Side-chain swaps in a minibinder against a DUF1697 domain-containing protein

The target was a DUF1697 domain-containing protein from Alphaproteobacteria.

Target sequence: MDPTRYIVLFRGVGGATQLPVKRLKAVLDDAGFEDVATYINSGNAVLTASLDEAGVVEAVGEAVRREMGFDKAVIARGADDWDLMIARNPFAQAADDPTRVHVYALEAAPQPEDVEALEAKAGGTERFHLNGRTLYLHTPDGMGTSRFAPKIEPTLKVAMTARNWRSMLALQELARGG

Starting binder sequence: GIDEIEEILQKILKTLWRIINNVYEIKVKTQGKVDDDIMNDLGSIYNDLMSILKTLQKIRVELQRRR

Here is the predicted structure of the unmutated complex.
């Protein structure tokens, strides 16, 4: 397996669940991952590994569980996949305020009937677009007061985590050596 | 009533979202310029605020269900 660059997202960091950035980097370095870096907090890392996506998720998950007690979801995407996720954002032109566009990384593609159920709940000024394991959300009035956003995960029934558009672009840059 | 609670919750969510975005901006502006301990504290604050937001959004969903 050729070395591949990954973006790794840790779900549920905060409160009782802590991942201090220095310790996270040390744990990942000691697990054999290369060129480990974090973005703004420990919920976002980039690394290089000679593993496929599932292998990265498993190896990172095991390392942080064993060494740090972290038992929440880990989601990974190859840097090439991340590039495609960014290129395919139908709301990129609406992201003059990048806190109004969010990208969800899903663990798996949702069932078609669950996607239909989500479509039936959409309305007002908010829009979403689902492409495989990626959901794009535009909230013109902000995500915090959105009545639609909190329905996404319960309706699709797949574990997921979201980042705002600025973070998506920053992680792309970080993954490519930026 | 439920309508009154919903309106109060809307105001809280609006203020909280503004605070979350301000903390996010501080984290971006300080990355690479402050000690890792400060970055960890900012990250912890951000993540706790996000957790509060998610909890309040769940309460809002429950209120809507009870209408």
């Amino acid at each position: 397996m050729d070395p591949t660059r990954y973006i790794v997202l840790f779900r549920g960091v905060g409160g009782a669940t802590q991942l201090p950035v220095k310790r996270l980097k040390a744990v990942l370095d000691d697990a054999g991952f290369e060129d480990v870096a974090t973005y703004i907090n420990s919920g976002n890392a980039v690394l290089t590994a000679s593993l496929d996506e599932a292998g990265v998720v498993e190896a990172v998950g095991e390392a942080v569980r064993r060494e740090m007690g972290f038992d929440k979801a880990v989601i990974a995407r190859g840097a090439d996949d991340w590039d495609l996720m960014i290129a395919r954002n139908p709301f990129a032109q609406a992201a003059d305020d990048p806190t109004r566009v969010h990208v969800y990384a899903l663990e798996a593609a949702p069932q078609p009937e669950d996607v239909e159920a989500l479509e039936a709940k959409a309305g007002g000024t908010e829009r979403f677009h689902l492409n495989g394991r990626t959901l794009y959300l535009h909230t013109p009035d902000g995500m915090g007061t959105s009545r639609f956003a909190p329905k996404i995960e319960p309706t699709l029934k797949v574990a997921m985590t979201a980042r705002n558009w600025r973070s998506m672009l920053a992680l792309q840059e970080l993954a490519r050596g930026g | 009533g439920i309508d009154e609670i919903e309106e109060i919750l809307q105001k809280i969510l609006k203020t909280l979202w503004r605070i979350i975005n301000n903390v996010y901006e501080i984290k971006v502006k300080t990355q690479g310029k402050v000690d890792d301990d400060i970055m960890n504290d900012l990250g912890s604050i951000y993540n706790d605020l996000m957790s509060i937001l998610k909890t309040l959004q769940k309460i809002r969903v429950e209120l809507q269900r009870r209408r």

All structures and binding effects described here were inferred by computation rather than observed in experiments.

In trial 1, Y24N, applied to the starting binder, was predicted to be highly detrimental to binding. Y24, on binder helix 1, had hydrogen-bonded to target Y39, N164 and S167 and lain against target I40, N164 and R166. The variant could not be placed reliably on the target. Asparagine is polar but short, and probably lacked the reach to engage this site. The starting design remained the running best.

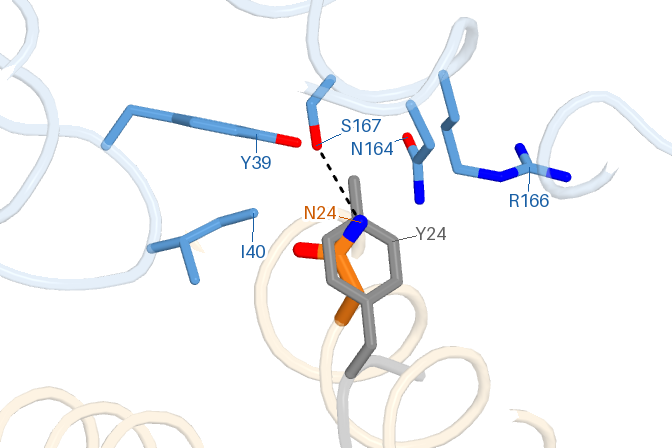
Y24N beside target Y39, I40, N164, R166 and S167, with the old side chain gray, the new one orange and target residues blue. Dashes in these pictures mark polar contacts in a single prediction; the text follows the consensus of the predictions, so the two can differ.

With D48P, in trial 2, the binder was predicted to hold the target far less firmly. D48, on binder helix 2, had formed a hydrogen bond to the backbone of target G15, and no dependable binding mode emerged for the variant. Proline cannot supply that bond and tends to distort a helix, so either effect may have contributed.

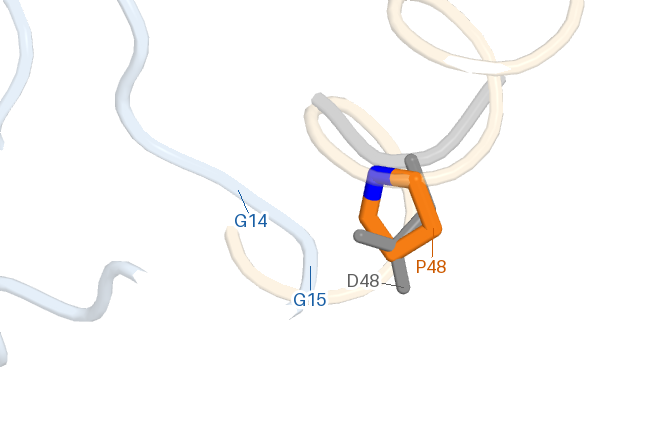
D48P near target G14 and G15, with the variant laid onto the earlier design's pose.

In trial 3, when N40F was present, the binder's modelled hold loosened. N40, on binder helix 2, had touched target P20 and V21 and hydrogen-bonded to the V21 backbone. The variant's position on the target was uncertain, but a bulky ring unable to make that bond plausibly suited the site less well than a small amide.

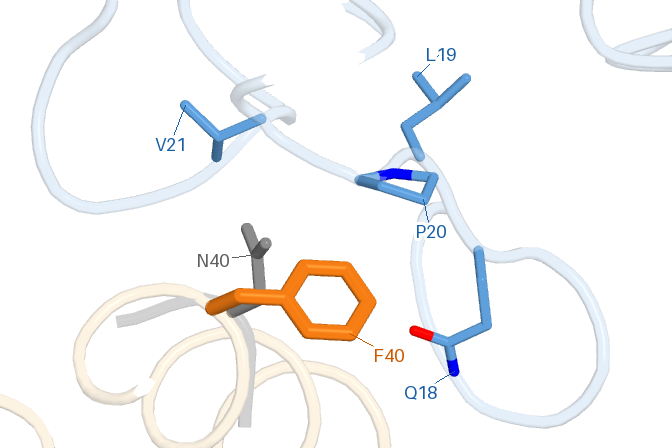
N40F beside target Q18, L19, P20 and V21.

In trial 4, N47Y+Q57M, placed in the running best, seemed from the prediction very unfavorable to binding. Both original amides, on binder helix 2, had hydrogen-bonded to the target backbone: N47 at V13, and Q57 at M143 and G144. Binder Q57 had also rested against target P150. The variant had no reliable placement. Losing the amides may have mattered, as may the bulk of tyrosine, but the two swaps were not separated.

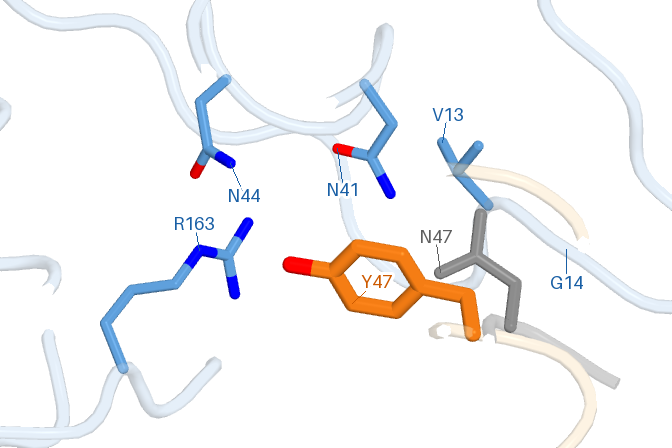
N47Y among target V13, G14, N41, N44 and R163.

In trial 5, W17V+E25K was predicted to be severely detrimental to binding. On binder helix 1, W17 had covered target H102, G142, M143 and G144, while E25 had formed a salt bridge with target R166. No trustworthy complex was obtained. Valine offers much less surface than tryptophan, and lysine would put a positive charge near the arginine, so either swap could have been responsible.

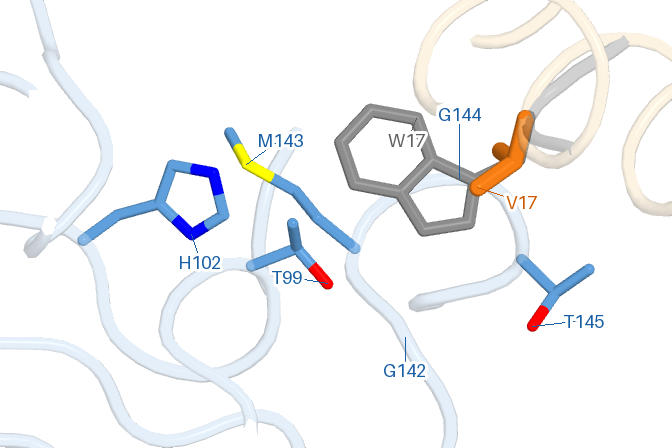
W17V near target T99, H102 and G142 to T145, with the variant laid onto the earlier design's pose.

With E6F+Q31L, in trial 6, the modelled binder held the target much less firmly. E6, on binder helix 1, had formed a salt bridge with target R147. Q31, in the binder's loop, had contacted target Y39 and I40 and hydrogen-bonded to the I40 backbone. The new contacts could not be determined, but neither hydrophobic replacement could reproduce the polar interaction it displaced, which may explain their joint cost.

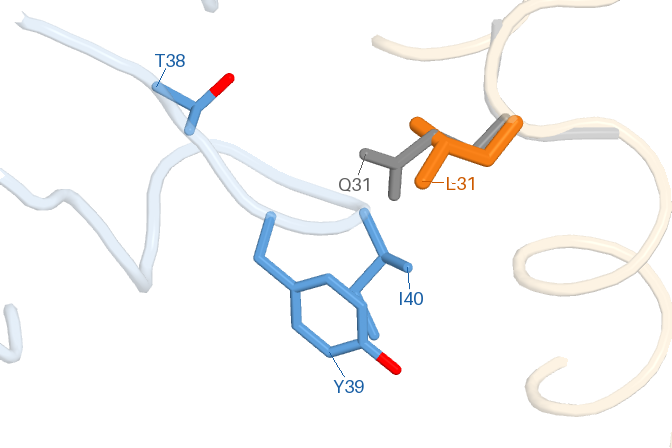
Q31L near target T38, Y39 and I40, with the variant laid onto the earlier design's pose.

In trial 7, with Y46R present, the binder's hold was expected to loosen sharply. Y46, on binder helix 2, had only grazed target N41, and the variant had no well-defined position on the target. So slight a contact did not explain the loss. The starting design was still the running best.

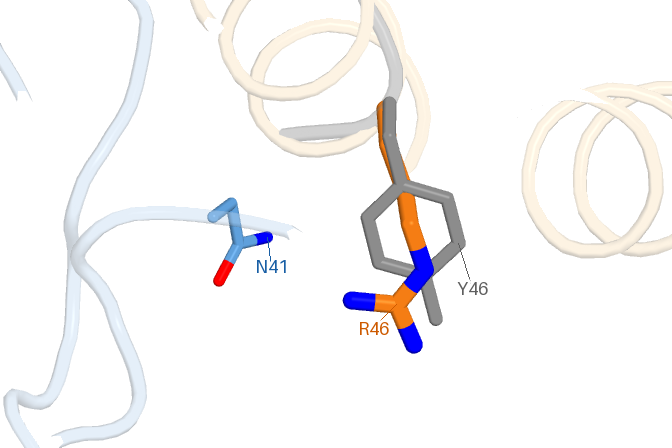
Y46R near target N41, with the variant laid onto the earlier design's pose.

In trial 8, K27M appeared highly favorable to predicted binding. On binder helix 1, methionine lay against target I40 and N41, as lysine had. Elsewhere, binder L13 gained contact with target T145, and binder N47 lost its hydrogen bond to the target V13 backbone. Methionine retains a long, flexible chain without the charge, so it probably covered the hydrophobic I40 at a lower cost in shedding water. K27M was carried forward.

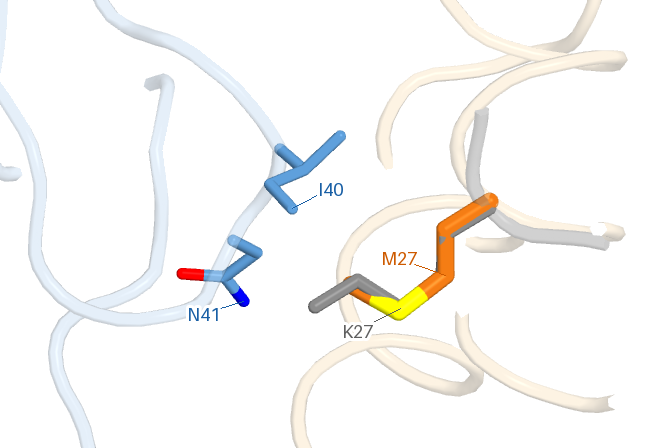
K27M beside target I40 and N41.

In trial 9, W17L, applied to the new running best, was predicted to be strongly detrimental to binding. Binder W17 had spread across target H102 and the loop around M143, whereas the leucine variant could not be positioned with confidence. This single swap suggested that hydrophobic character alone was insufficient. Glycines leave the target backbone exposed there, and a broad, flat ring probably covered it better.

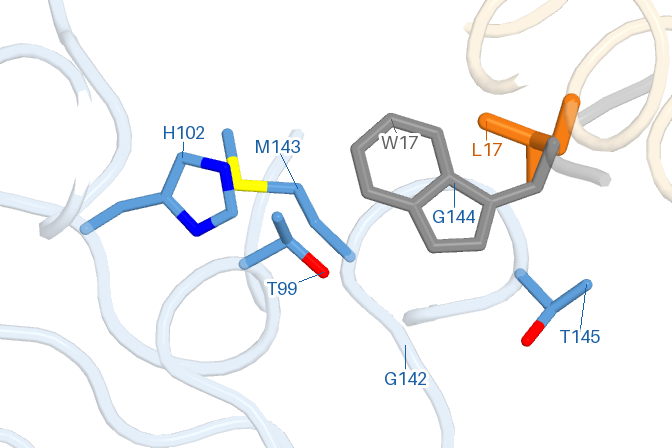
W17L beside target T99, H102 and G142 to T145.

With M39H, in trial 10, the binder was computed to hold the target about as firmly. In the running best, M39 on helix 2 only brushed target N41, while histidine settled against target I40. Binder D37 gained a salt bridge with target K22, and binder S51 met target G14. However, binder M27 lost contact with target N41, and binder N40 lost its bond to the target V21 backbone. These changes may have offset one another, and the swap was not kept.

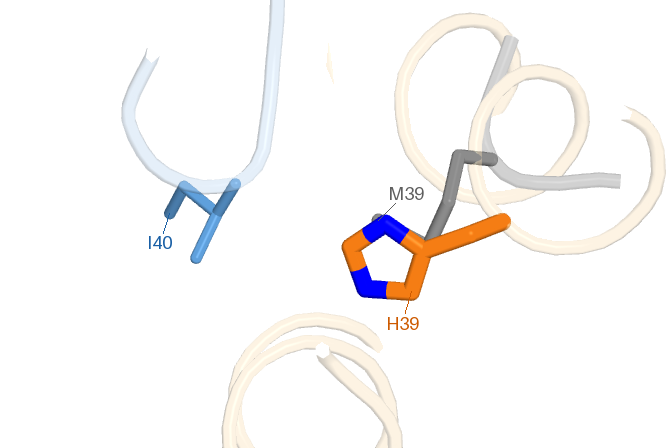
M39H beside target I40.

In trial 11, once N21F+Y24H was present, the predicted hold loosened. On binder helix 1, F21 touched target T99 as asparagine had. Binder H24 retained contact with target I40 and a hydrogen bond to S167, but lacked tyrosine's interactions with Y39, N164 and R166. Binder W17 and V28 also lost contact with target G142 and R166, respectively. The sparser network around position 24 was a possible cause, although N21F could not be excluded.

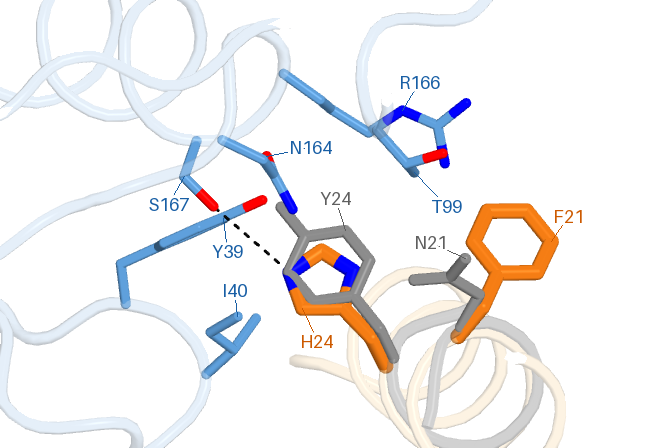
N21F+Y24H with target Y39, I40, T99, N164, R166 and S167.

In trial 12, Q64D+R65E, placed in the running best, seemed favorable to computed binding. Near the end of binder helix 2, Q64 had scarcely reached target R147, whereas D64 formed a salt bridge with it. Binder position 65 made no persistent target contact before or after, and binder V61 gained contact with target K151. A more negative helix end probably complemented these basic residues, though neither swap was tested alone. Both were carried forward with K27M.

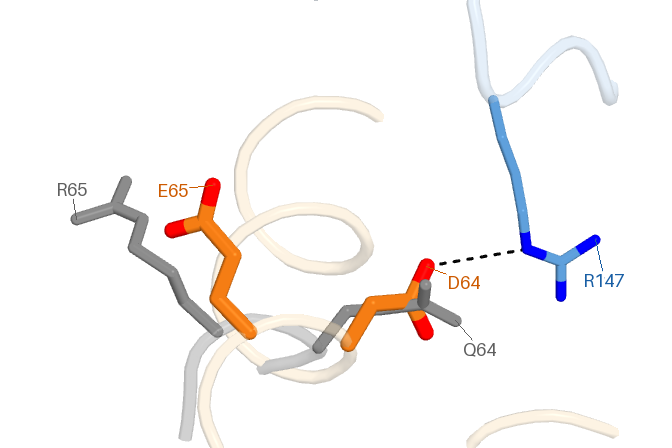
Q64D+R65E with target R147.

In trial 13, W17V+E25Q was predicted to be very harmful to binding. Binder W17 had contacted target H102, M143 and G144, of which valine reached only G144. The salt bridge from binder E25 to target R166 gave way to a marginal contact. Binder Q10 and L13 also parted from target T145, and binder N21 from target T99, although binder N47 gained a hydrogen bond to target N41. Together the swaps appeared to unseat much of helix 1.

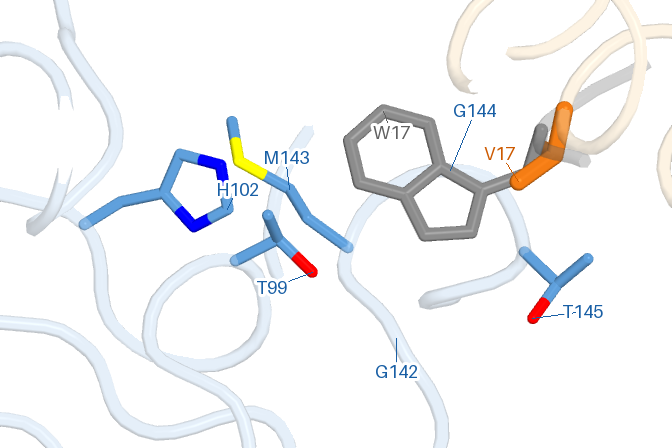
W17V beside target T99, H102 and G142 to T145.

With L13D+R60W, in trial 14, the binder was predicted to grip the target far less firmly. Binder L13 had rested on target T145, whereas aspartate only skimmed G144 and P150. On binder helix 2, R60 had hydrogen-bonded to the target T145 backbone; tryptophan lost that bond and lay against target R147 and P150. Despite some new contacts elsewhere, binder W17, M27 and N40 lost target H102, N41 and P20, respectively. A charge at a packing position, the added bulk, or both may have shifted the interface.

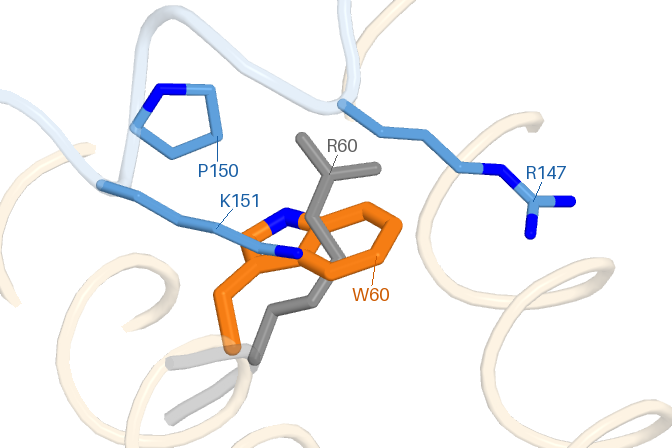
R60W near target R147, P150 and K151, with the old binder laid onto the new pose.

In trial 15, with L13F+D48S present, the computed hold loosened greatly. Binder F13 kept leucine's contact with target T145 and added G144, while binder S48 preserved the hydrogen bond to the target G15 backbone. Binder R60 gained a bond to the target S146 backbone, and binder V61 lost contact with target K151. These modest changes did not account for so large a decline.

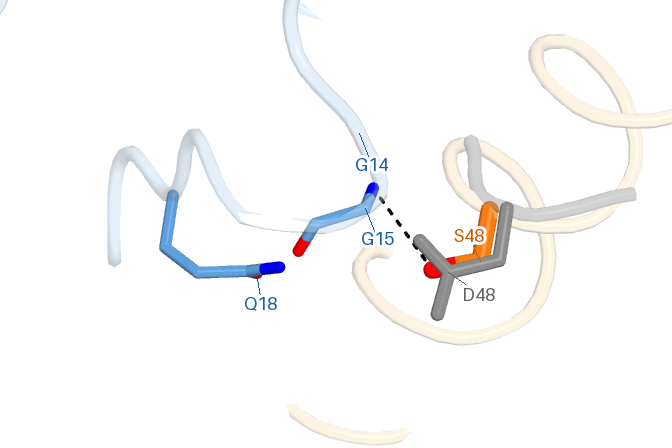
D48S beside target G14, G15 and Q18.

In trial 16, R60D appeared favorable to predicted binding. Binder R60 had bonded to the target T145 backbone but had also held a positive charge close to target R147. Aspartate gave up that bond and formed a salt bridge with R147, so replacing repulsion with attraction was the likely benefit. Binder Q10 now bonded to the target T145 backbone, and binder V61 and D64 pressed against R147, while binder M27 lost contact with target N41. R60D joined the running best.

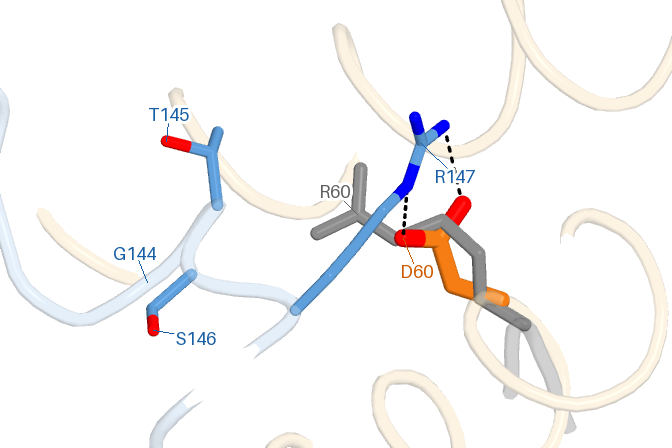
R60D beside target G144, T145, S146 and R147.

In trial 17, M27A, applied to this binder, was predicted to be highly detrimental to binding. Binder M27 had leaned on target I40, and the alanine variant yielded no reliable complex. A methyl group was probably too short to cover I40. Read alongside K27M, this suggested that the position needed length as well as an absence of charge.

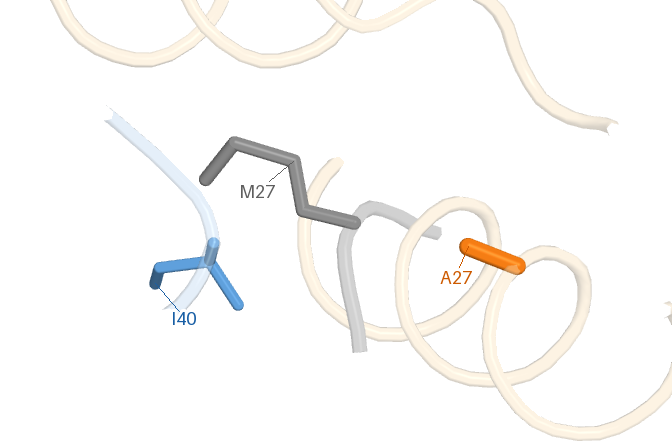
M27A near target I40, with the variant laid onto the earlier design's pose.

With Y24Q, in trial 18, the modelled binder held the target about as firmly. Glutamine kept contact with target I40 and a hydrogen bond to N164, but not tyrosine's bonds to Y39 and S167. Binder M27 regained target N41, while binder W17 lost target T99 and binder S44 lost its bond to target Q18. The ring thus seemed dispensable in this background. Glutamine's extra length may explain the contrast with asparagine, although that swap was made in the starting design. Y24Q was not kept.

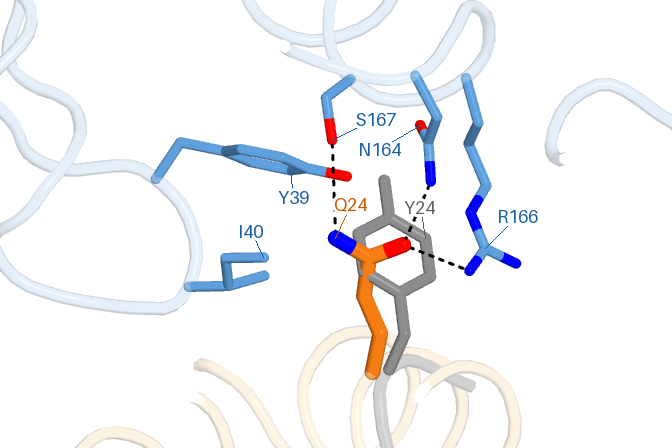
Y24Q beside target Y39, I40, N164, R166 and S167.

The best design overall carried K27M+R60D+Q64D+R65E. It was predicted to bind far better than the starting design, and its interface was modelled with confidence.

Final binder sequence: GIDEIEEILQKILKTLWRIINNVYEIMVKTQGKVDDDIMNDLGSIYNDLMSILKTLQKIDVELDERR

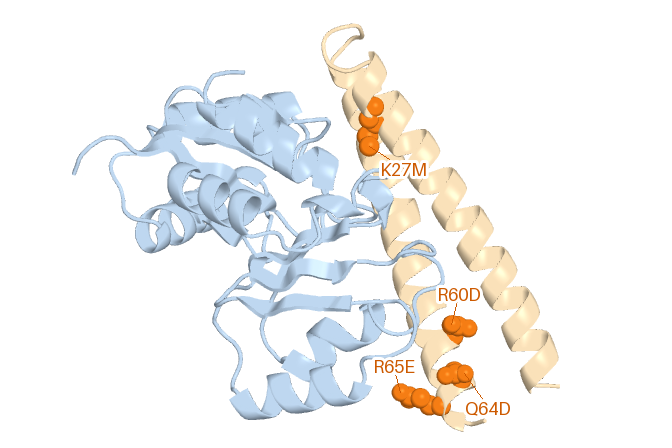
The whole final complex, with the target pale blue, the binder pale orange and the side chains that differ from the start shown as orange spheres.

On binder helix 1, the predictions favored a broad aromatic residue at position 17, against target H102, M143 and G144, and a long, uncharged chain at position 27, against target I40. Binder position 24 accepted tyrosine or glutamine, both of which reached target I40 and hydrogen-bonded to N164. Near target R147, acidic binder residues were favored, most clearly D60, with D64 and E65 supported only as a pair.

The best model also retained salt bridges from binder E6 and E25 to target R147 and R166, respectively, contact between binder L13 and target T145, and hydrogen bonds from binder Q10, Q31, N40, D48 and Q57 to the target backbone, although most of these were not tested individually. The predictions argued against shrinking binder positions 17 or 27, asparagine at 24, phenylalanine at 40, arginine at 46, proline at 48, and a positive charge facing target R147.